# Antibody Fv variants against a helix-turn-helix transcriptional regulator

The target was a helix-turn-helix transcriptional regulator from Enterobacteriaceae.

Target sequence: MNNKKETCYIKAHIERHDITVHVWISASLTEAECSVLELLLKGYNITQISKSRFRSIKTVSFQKYKIYKKLGIHNDITFWVDISLSPYVRIKFSGKDSTFKKCILPCPNYISMQ

Starting Fv, with the heavy chain (HC) and light chain (LC) each numbered sequentially: VH: QVQLQESGPGLVKPSETLSLTCTVSGFSDSKPSSHWVRQAPGKGLEWLGVINPELETKYNTPFTSRLTISVDTSKNQFSLKLSSVTAADTAVYYCARFSGQVIDHWGQGTLVTVSS VL: EIVLTQSPDFQSVTPKEKVTITCRASQSVNNLLHWYQQKPDQSPKLLIKHASTLLSGIPSRFSGSGSGTDFTLTINSLEAEDAATYYCQQDDNYPLTFGQGTKLEIK

Modelled complex:
């Protein structure tokens, strides 16, 4: 019954774009991994996460690797595309007056026949 | 923008507890880390401690037995308590916020005087 | 604990001159060294992050250099409003530490 349990919910405000992202995770992330994911969503790098969480860079790097593997994220460059397409992740963006619909989700859709 | 404002009594008696609150305003949807720094009159900056989003704390060594940093999530407020104060604790107290890269947001500071 | 030692403690300088302030760390802080300006009765203001990155809105006469243990803040053509105390600060390791400060005065 693992797919019935959400392991975390993240509400993160992205200051640079003045937009709020809501993320619901159904994969088996630990509480620590969920906290690291929140900072990744805000654009923090490993050094910044290490300072914020009081953990070594080695520890944070391993946690990031595990998150990426569990959610199907290939690398930093494809982070948003991959997380948006992940079967374990539901994402919603909200802002003031400029809510970008589900088109904030990835553009590649070889399945445009939906 | 995020703004920080310190508040609390400006005068504290020796041996008592200094208690300050940092109110964070602006767009903050998570529990950010908050730093406390002080500056005695005519002296340099002294880092006191930090609380992270998981409510873990780190304190500068001279203060580990006297300092408590906490957060009231319902009011988006960070608190500093410094017990057993003396005249040496007279200073301007700042709260400061880490922006993901560096501490770049500082409150205006509040002078706390320890005097009989 | 990482001790940051600034030099000089005090400097009186003629306007338009070049000013150099140094910060030496007791061990490597990589590039995790930052420079702050503090005018009387004001909060510290971040000028330079990560040794050399100038913050938006800071005049281009300010620059920073260095890595590891030896760092420099440079003001290429001093203006009257640059009279302040300057601090280096590291966040490579806890506890966070500041240099003792360099007070800059205009003649």
């Amino acid at each position: 019954m693992n797919n019935k349990k959400e392991t975390c919910y993240i509400k993160a405000h992205i200051e640079r774009h003045d937009i709020t992202v809501h993320v619901w995770i159904s994969a088996s992330l630990t509480e620590a991994e969920c906290s690291v994911l929140e900072l990744l969503l805000k654009g923090y790098n490993i050094t910044q996460i290490s300072k914020s969480r009081f953990r070594s860079i080695k520890t944070v790097s391993f946690q990031k690797y595990k998150i990426y593997k569990k959610l199907g994220i290939h690398n930093d460059i494809t982070f948003w595309v991959d997380i948006s397409l992940s079967p374990y992740v539901r994402i919603k963006f909200s802002g003031k007056d400029s809510t970008f619909k589900k088109c904030i989700l990835p553009c590649p859709n070889y399945i445009s026949m939906q | 923008q995020v703004q920080l404002q310190e508040s609390g009594p400006g005068l504290v008696k020796p041996s008592e507890t200094l208690s300050l609150t940092c109110t964070v305003s602006g767009f903050s949807d998570s529990k950010p880390s908050s730093h406390w720094v002080r500056q005695a009159p005519g002296k340099g900056l002294e880092w006191l401690g930090v609380i992270n989003p998981e409510l873990e704390t780190k304190y500068n060594t001279p203060f580990t037995s006297r300092l408590t940093i906490s957060v009231d999530t319902s009011k988006n407020q960070f608190s500093l308590k410094l017990s057993s104060v003396t005249a040496a604790d007279t200073a301007v107290y700042y709260c400061a916020r880490f922006s993901g890269q560096v501490i770049d947001h500082w409150g205006q500071g509040t002078l706390v005087t320890v005097s009989s | 604990e990482i001790v940051l030692t600034q030099s000089p403690d005090f400097q009186s300088v003629t306007p338009k001159e070049k000013v150099t302030i140094t910060c030496r760390a007791s061990q490597s802080v990589n590039n995790l060294l930052h420079w702050y300006q503090q005018k009387p009765d004001q909060s510290p203001k971040l000028l330079i992050k990560h040794a050399s990155t100038l913050l938006s809105g800071i005049p281009s006469r300010f620059s920073g250099s260095g890595s590891g243990t030896d760092f420099t803040l440079t003001i290429n053509s001093l203006e009257a409003e640059d009279a302040a105390t300057y601090y280096c600060q590291q966040d490579d390791n806890y506890p966070l530490t500041f240099g003792q400060g360099t007070k800059l005065e205009i003649k």

Every structure and binding effect described here was predicted by computation rather than measured.

## Variant 1: HC K58Q and LC Y94F

Against the target, the HC K58Q and LC Y94F variant was predicted to perform far worse than the starting design. HC Lys58 and LC Tyr94 had both rested against target Phe54, and the tyrosine had also hydrogen-bonded to the backbone of target Lys51. The variant could not be placed reliably on the target. Removing the tyrosine hydroxyl was a plausible cause, but the two substitutions could not be judged separately.

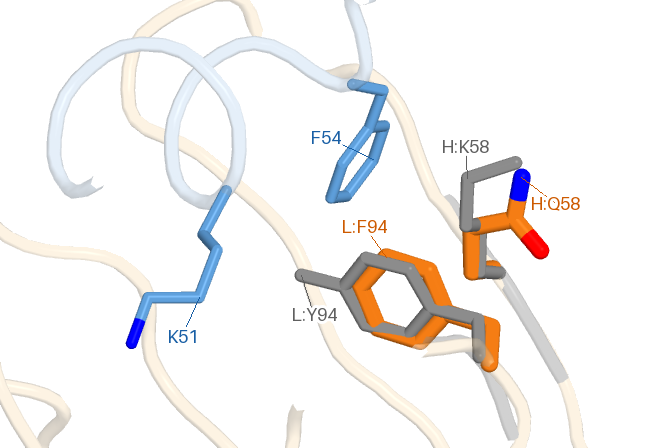
LC Y94F and HC K58Q overlaid on the earlier pose, with old side chains in gray, new ones in orange, and target Lys51 and Phe54 in blue. In every panel, a dashed line is a polar contact in that particular model; only those that persist from model to model count as bonds in the text.

## Variant 2: HC N52S and LC D91E

What HC N52S and LC D91E did to predicted binding was weaken it greatly. In the starting design, HC Asn52 lay against target Phe54 and LC Asp91 formed a salt bridge with target Lys51. No dependable binding arrangement emerged for the variant. Serine is still polar and glutamate still acidic, so side-chain length may have mattered at either position.

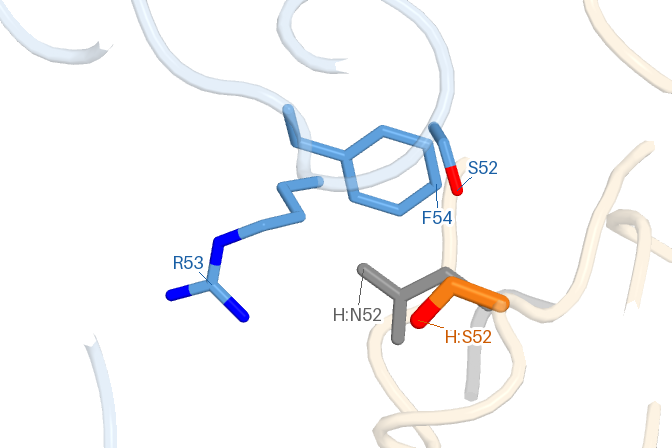
HC N52S overlaid on the earlier pose, beside target Ser52, Arg53 and Phe54.

## Variant 3: HC P53H and LC Y94F

With HC P53H and LC Y94F, predicted affinity sank below that of the starting design. HC Pro53 had only grazed target Ser52, whereas LC Tyr94 had engaged target Phe54 and the Lys51 backbone. The new complex was too uncertain to interpret. The missing hydroxyl was again a suspect, although replacing proline could also have loosened CDR-H2.

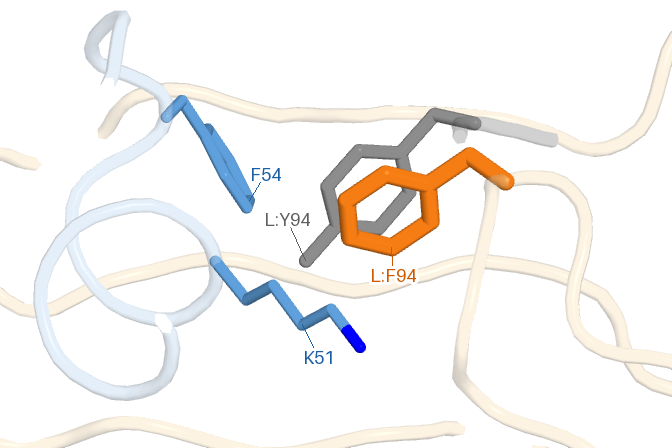
LC Y94F with target Lys51 and Phe54.

## Variant 4: HC D29E and HC N52K

HC D29E with HC N52K appeared highly detrimental to modelled binding, and the starting design remained the best design so far. HC Asp29 had hydrogen-bonded to the backbone of target His13, and HC Asn52 had touched target Phe54. Both replacements were longer and might have fitted poorly, but the variant gave no trustworthy contacts to confirm this.

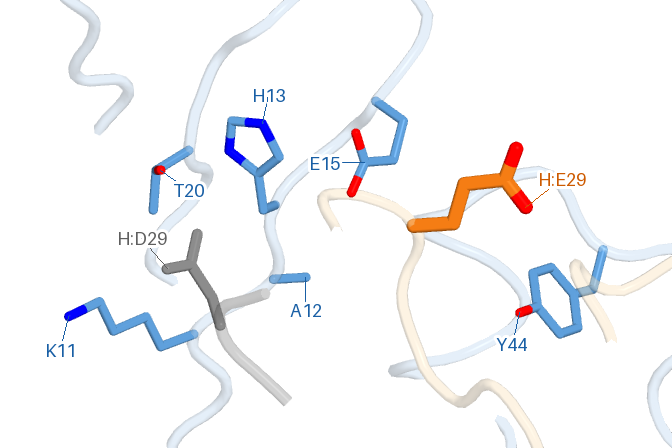
HC D29E overlaid on the earlier pose, with target Lys11, Ala12, His13, Glu15, Thr20 and Tyr44.

## Variant 5: HC S33N and HC Q101P

For HC S33N and HC Q101P, the predicted effect on binding was favorable, and both were carried forward. HC Ser33 had lacked a lasting contact, while Asn33 lay against target Ser52 and hydrogen-bonded to its backbone. HC Gln101 had only brushed target Gln48, while Pro101 packed against it. The amide's longer reach and the compact proline ring may each have improved the fit.

Elsewhere, HC Asp29 exchanged its hydrogen bond to target His13 for a salt bridge with target Lys11. Target Lys51 lost its salt bridge with LC Asp91 but gained a hydrogen bond with the backbone of LC Asp92.

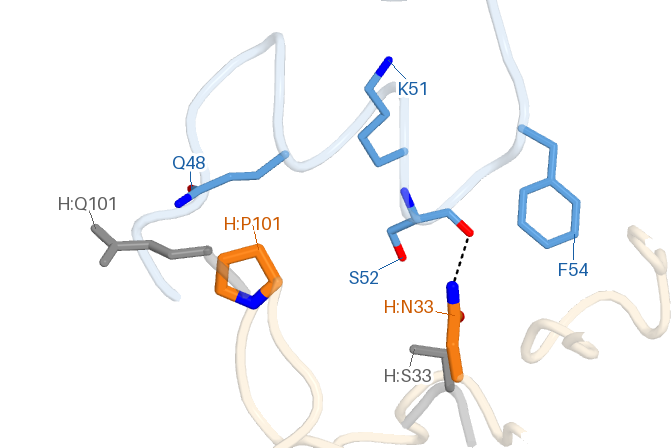
HC Q101P and HC S33N with target Gln48, Lys51, Ser52 and Phe54.

## Variant 6: HC N33Q and LC D92Y

The HC N33Q and LC D92Y variant was predicted to perform worse against the target than the best design so far, variant 5. HC Gln33 kept the contacts with target Ser52 and added a hydrogen bond to the target Lys51 backbone. LC Tyr92, however, lost the backbone hydrogen bond that Asp92 had made to that lysine, and HC Asp29 moved its salt bridge from target Lys11 to Lys42. A new hydrogen bond thus did not guarantee a better design.

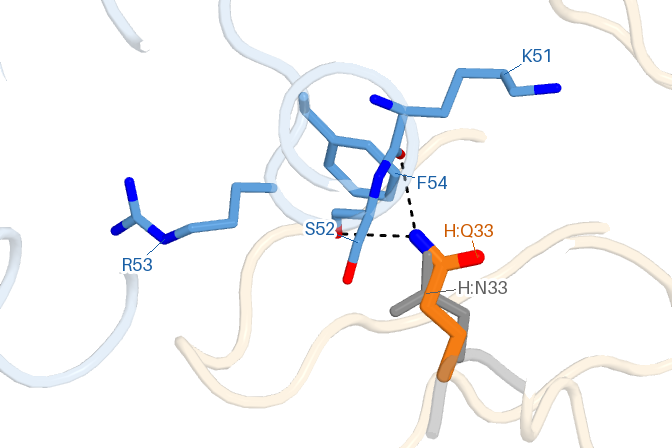
HC N33Q with target Lys51, Ser52, Arg53 and Phe54.

## Variant 7: HC N52G

HC N52G sharply weakened predicted binding relative to variant 5. HC Asn52 had packed against target Phe54, and without its side chain the Fv had no well-defined position on the target. This single substitution showed that the position mattered in its own right. Glycine probably left a gap beside the aromatic ring or made CDR-H2 too flexible.

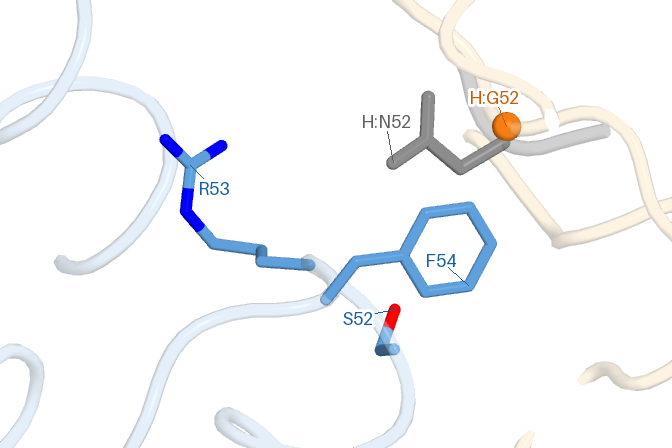
HC N52G overlaid on the earlier pose, beside target Ser52, Arg53 and Phe54.

## Variant 8: HC E56I and LC Y94L

The computed affinity of the HC E56I and LC Y94L variant fell far below that of variant 5. Both original residues had contacted target Phe54, with HC Glu56 also forming a salt bridge to target Arg55 and LC Tyr94 a hydrogen bond to the target Lys51 backbone. No reliable complex was obtained. Aliphatic side chains cannot supply those polar interactions, which may explain the loss.

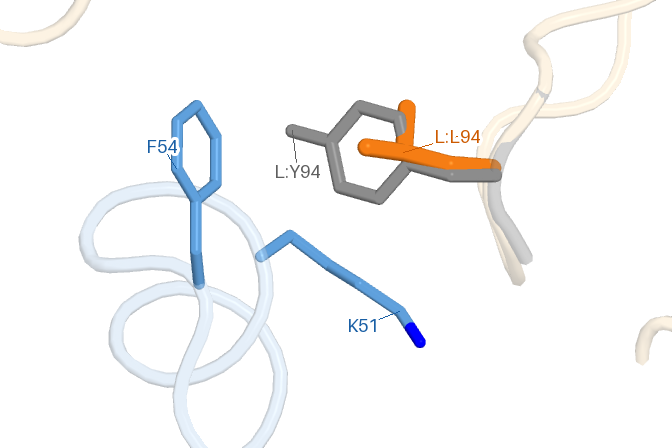
LC Y94L overlaid on the earlier pose, beside target Lys51 and Phe54.

## Variant 9: HC N52F

HC N52F appeared severely detrimental to predicted binding compared with variant 5. An aromatic ring could in principle have extended the contact between HC Asn52 and target Phe54, but the variant found no convincing placement. Taken with the glycine result, this suggested that the site needed something close to asparagine's size and polarity.

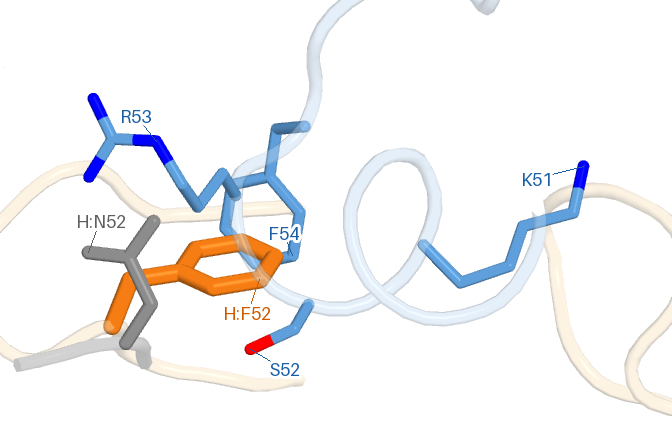
HC N52F overlaid on the earlier pose, with target Lys51, Ser52, Arg53 and Phe54.

## Variant 10: LC Y94F

For LC Y94F alone, the computed effect on binding was unfavorable relative to variant 5. LC Phe94 still lay against target Phe54, but the tyrosine's hydrogen bond to the target Lys51 backbone was gone. Because the residues differ only by a hydroxyl, that bond very likely contributed something that ring packing could not replace.

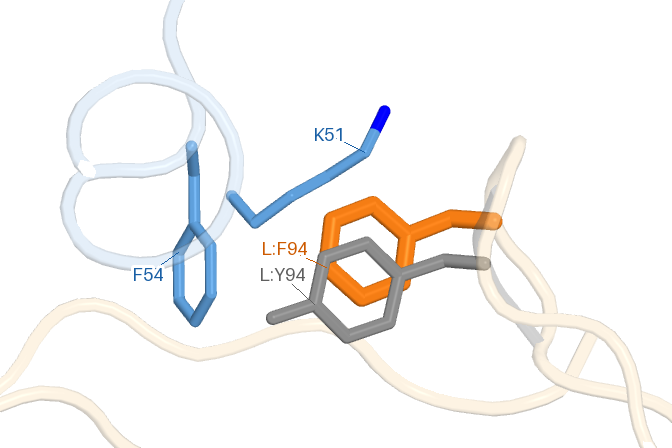
LC Y94F beside target Lys51 and Phe54.

## Variant 11: HC S28L and HC N52M

Against the target, the HC S28L and HC N52M variant was modelled as performing far worse than the best design so far. HC Ser28 had scarcely reached target His13, while HC Asn52 had sat against target Phe54. The new contacts could not be established. Earlier results made methionine the likelier cause, though a cost from leucine was not excluded.

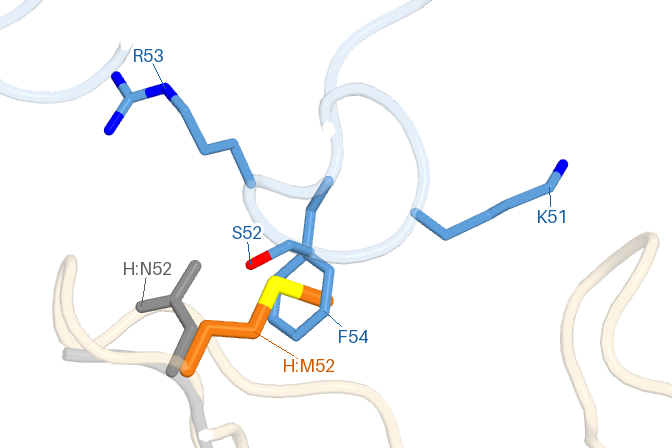
HC N52M overlaid on the earlier pose, with target Lys51, Ser52, Arg53 and Phe54.

## Variant 12: HC N52R and LC Y94W

What HC N52R and LC Y94W did to computed binding was leave it much weaker than in variant 5. HC Asn52 and LC Tyr94 had both bordered target Phe54, and their replacements gave no credible binding geometry. The larger side chains may have crowded that ring, and tryptophan also lacked the hydroxyl suited to the target Lys51 backbone.

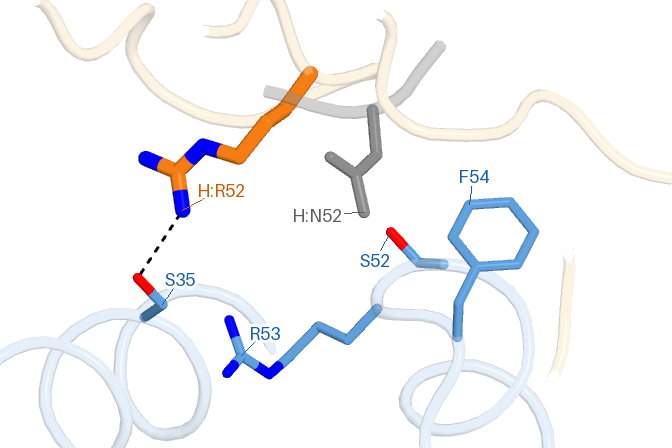
HC N52R with target Ser35, Ser52, Arg53 and Phe54.

## Variant 13: HC S30D and HC S99I

With HC S30D and HC S99I, expected affinity stayed about level with variant 5, and neither substitution was kept. HC Ser30 had lightly touched target Glu38 and Lys42, and Asp30 formed a salt bridge with the lysine. HC Ser99 had hydrogen-bonded through its backbone to target Tyr44, whereas Ile99 made no persistent contact. The gain and loss may have cancelled, or both may have been small.

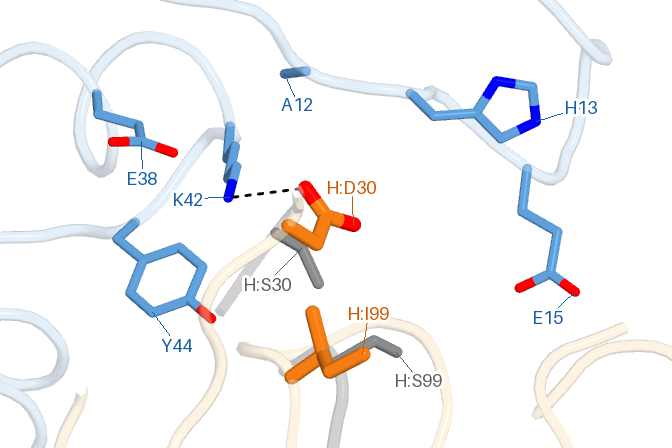
HC S30D and HC S99I with target Ala12, His13, Glu15, Glu38, Lys42 and Tyr44.

## Variant 14: HC D29T and HC N52G

HC D29T with HC N52G appeared strongly detrimental to predicted binding. In variant 5, HC Asp29 had packed and formed a salt bridge with target Lys11, and HC Asn52 had met target Phe54. The variant's orientation on the target was unresolved. Glycine had already caused a large loss alone, so little could be learned about the threonine.

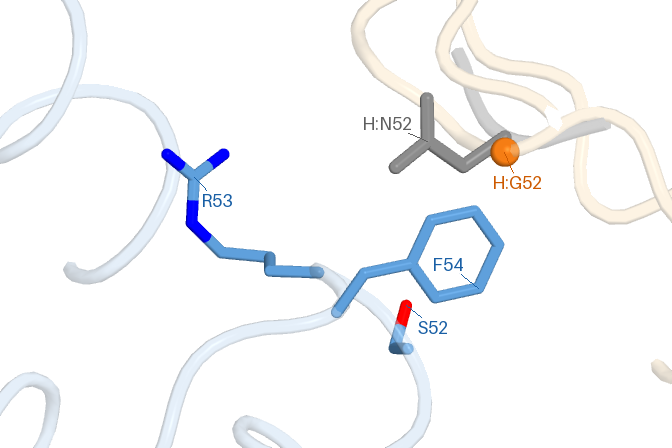
HC N52G overlaid on the earlier pose, with target Ser52, Arg53 and Phe54.

## Variant 15: HC E54M and HC K58V

For HC E54M and HC K58V, the modelled effect on binding was very unfavorable compared with variant 5. HC Glu54 had made a hydrogen bond to target Ser35 and a salt bridge to target Arg53, while HC Lys58 had lain along target Phe54. No secure placement was found. Methionine lacks the charge and valine the reach of the original residues, so either could have been responsible.

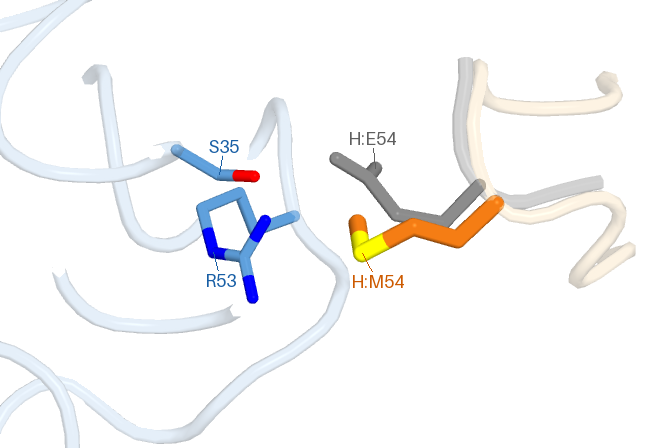
HC E54M overlaid on the earlier pose, beside target Ser35 and Arg53.

## Variant 16: HC F98V and LC L32D

Against the target, the HC F98V and LC L32D variant was predicted to perform better than variant 5, and it became the best design so far. LC Leu32 had only skimmed target Thr47, whereas Asp32 formed a salt bridge with target Lys51. HC Phe98 had made no stable contact, and Val98 just reached target Tyr44.

LC Asp92 also gained a salt bridge with target Lys51, and HC His105 a hydrogen bond to target Glu15. Negative charge around the lysine was a plausible explanation, though the smaller valine might also have helped CDR-H3 settle.

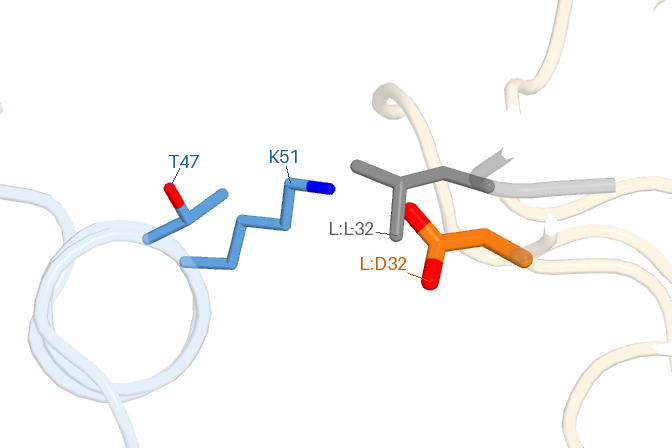
LC L32D with target Thr47 and Lys51.

## Variant 17: HC S99R and LC D92Y

HC S99R and LC D92Y left predicted binding about as it was in variant 16, and neither was carried forward. HC Ser99 had by then been hydrogen-bonding to target Glu15. Arg99 instead packed against that glutamate and formed a salt bridge with it, while HC His105 lost its bond there.

LC Tyr92 gave up the salt bridge and backbone hydrogen bond of Asp92 and hardly touched target Lys51, although the LC Asp91 backbone picked up a bond to that lysine. These exchanges may have roughly balanced.

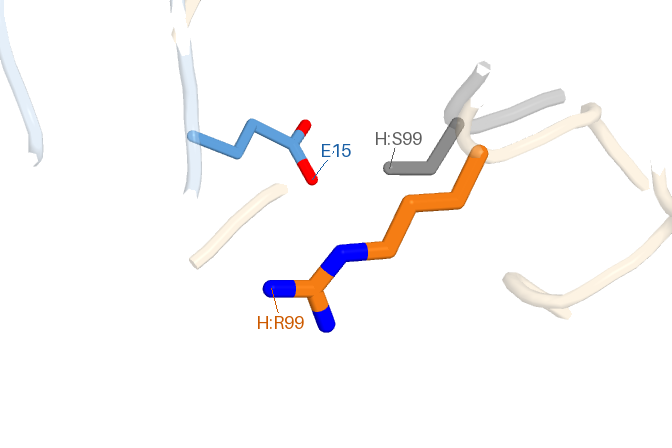
HC S99R with target Glu15.

## Variant 18: HC D104G

The HC D104G variant's predicted affinity rose above that of variant 16, and the substitution was kept. HC Asp104 had placed a negative charge near target Glu15, whereas Gly104 made no sustained contact with the target. The benefit therefore probably came from relieving repulsion between the carboxylates.

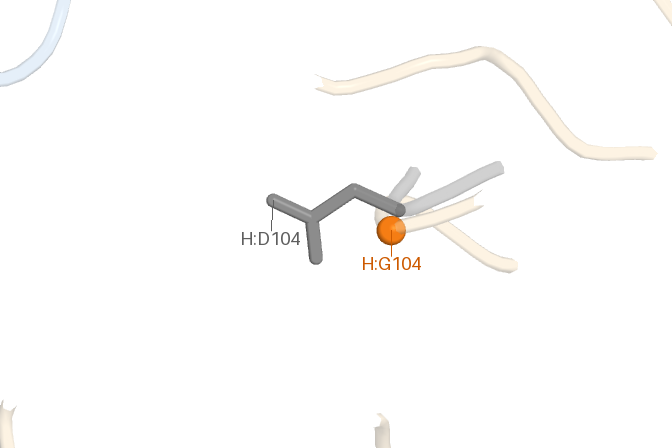
HC D104G, with no target residue near enough to be drawn.

## Final design and what the predictions favored

Variant 18 was the best overall. It carried HC S33N, F98V, Q101P and D104G together with LC L32D, had a confidently modelled interface, and was predicted to bind far better than the starting design.

Final sequence: VH: QVQLQESGPGLVKPSETLSLTCTVSGFSDSKPNSHWVRQAPGKGLEWLGVINPELETKYNTPFTSRLTISVDTSKNQFSLKLSSVTAADTAVYYCARVSGPVIGHWGQGTLVTVSS VL: EIVLTQSPDFQSVTPKEKVTITCRASQSVNNDLHWYQQKPDQSPKLLIKHASTLLSGIPSRFSGSGSGTDFTLTINSLEAEDAATYYCQQDDNYPLTFGQGTKLEIK

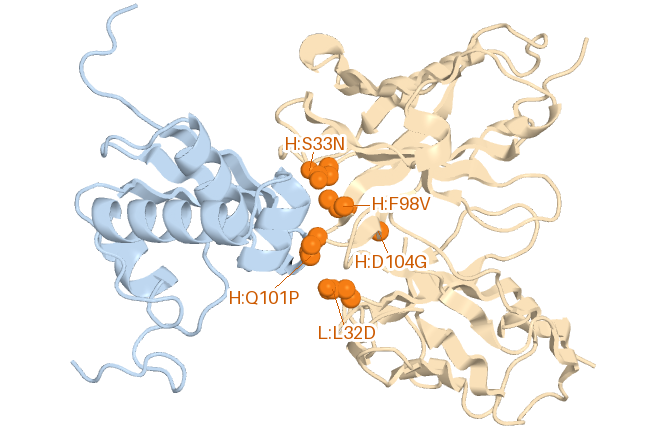
The whole final complex, with the target in pale blue, the Fv in pale orange and side chains that differ from the start as orange spheres.

The predictions favored preserving the residues around target Phe54: HC Val50, Asn52, Glu56 and Lys58, and LC Tyr94. Single substitutions supported a small amide at HC position 52 and a hydroxyl-bearing ring at LC position 94. The acidic HC Glu54 and Glu56 matched target Arg53 and Arg55, although each was changed only alongside another residue.

Paired substitutions also favored HC Asn33 against target Ser52, HC Pro101 against target Tyr44 and Gln48, and the smaller HC Val98 together with LC Asp32, which joined LC Asp92 at target Lys51. Near target Glu15, the preferred arrangement had hydrogen-bonding side chains, HC Ser99 and His105, and uncharged glycine at HC position 104.

The predictions argued against removing or enlarging the HC Asn52 side chain, dropping the LC Tyr94 hydroxyl, and leaving an acid close to target Glu15. Less directly, they also disfavored hydrophobic replacements for the CDR-H2 glutamates.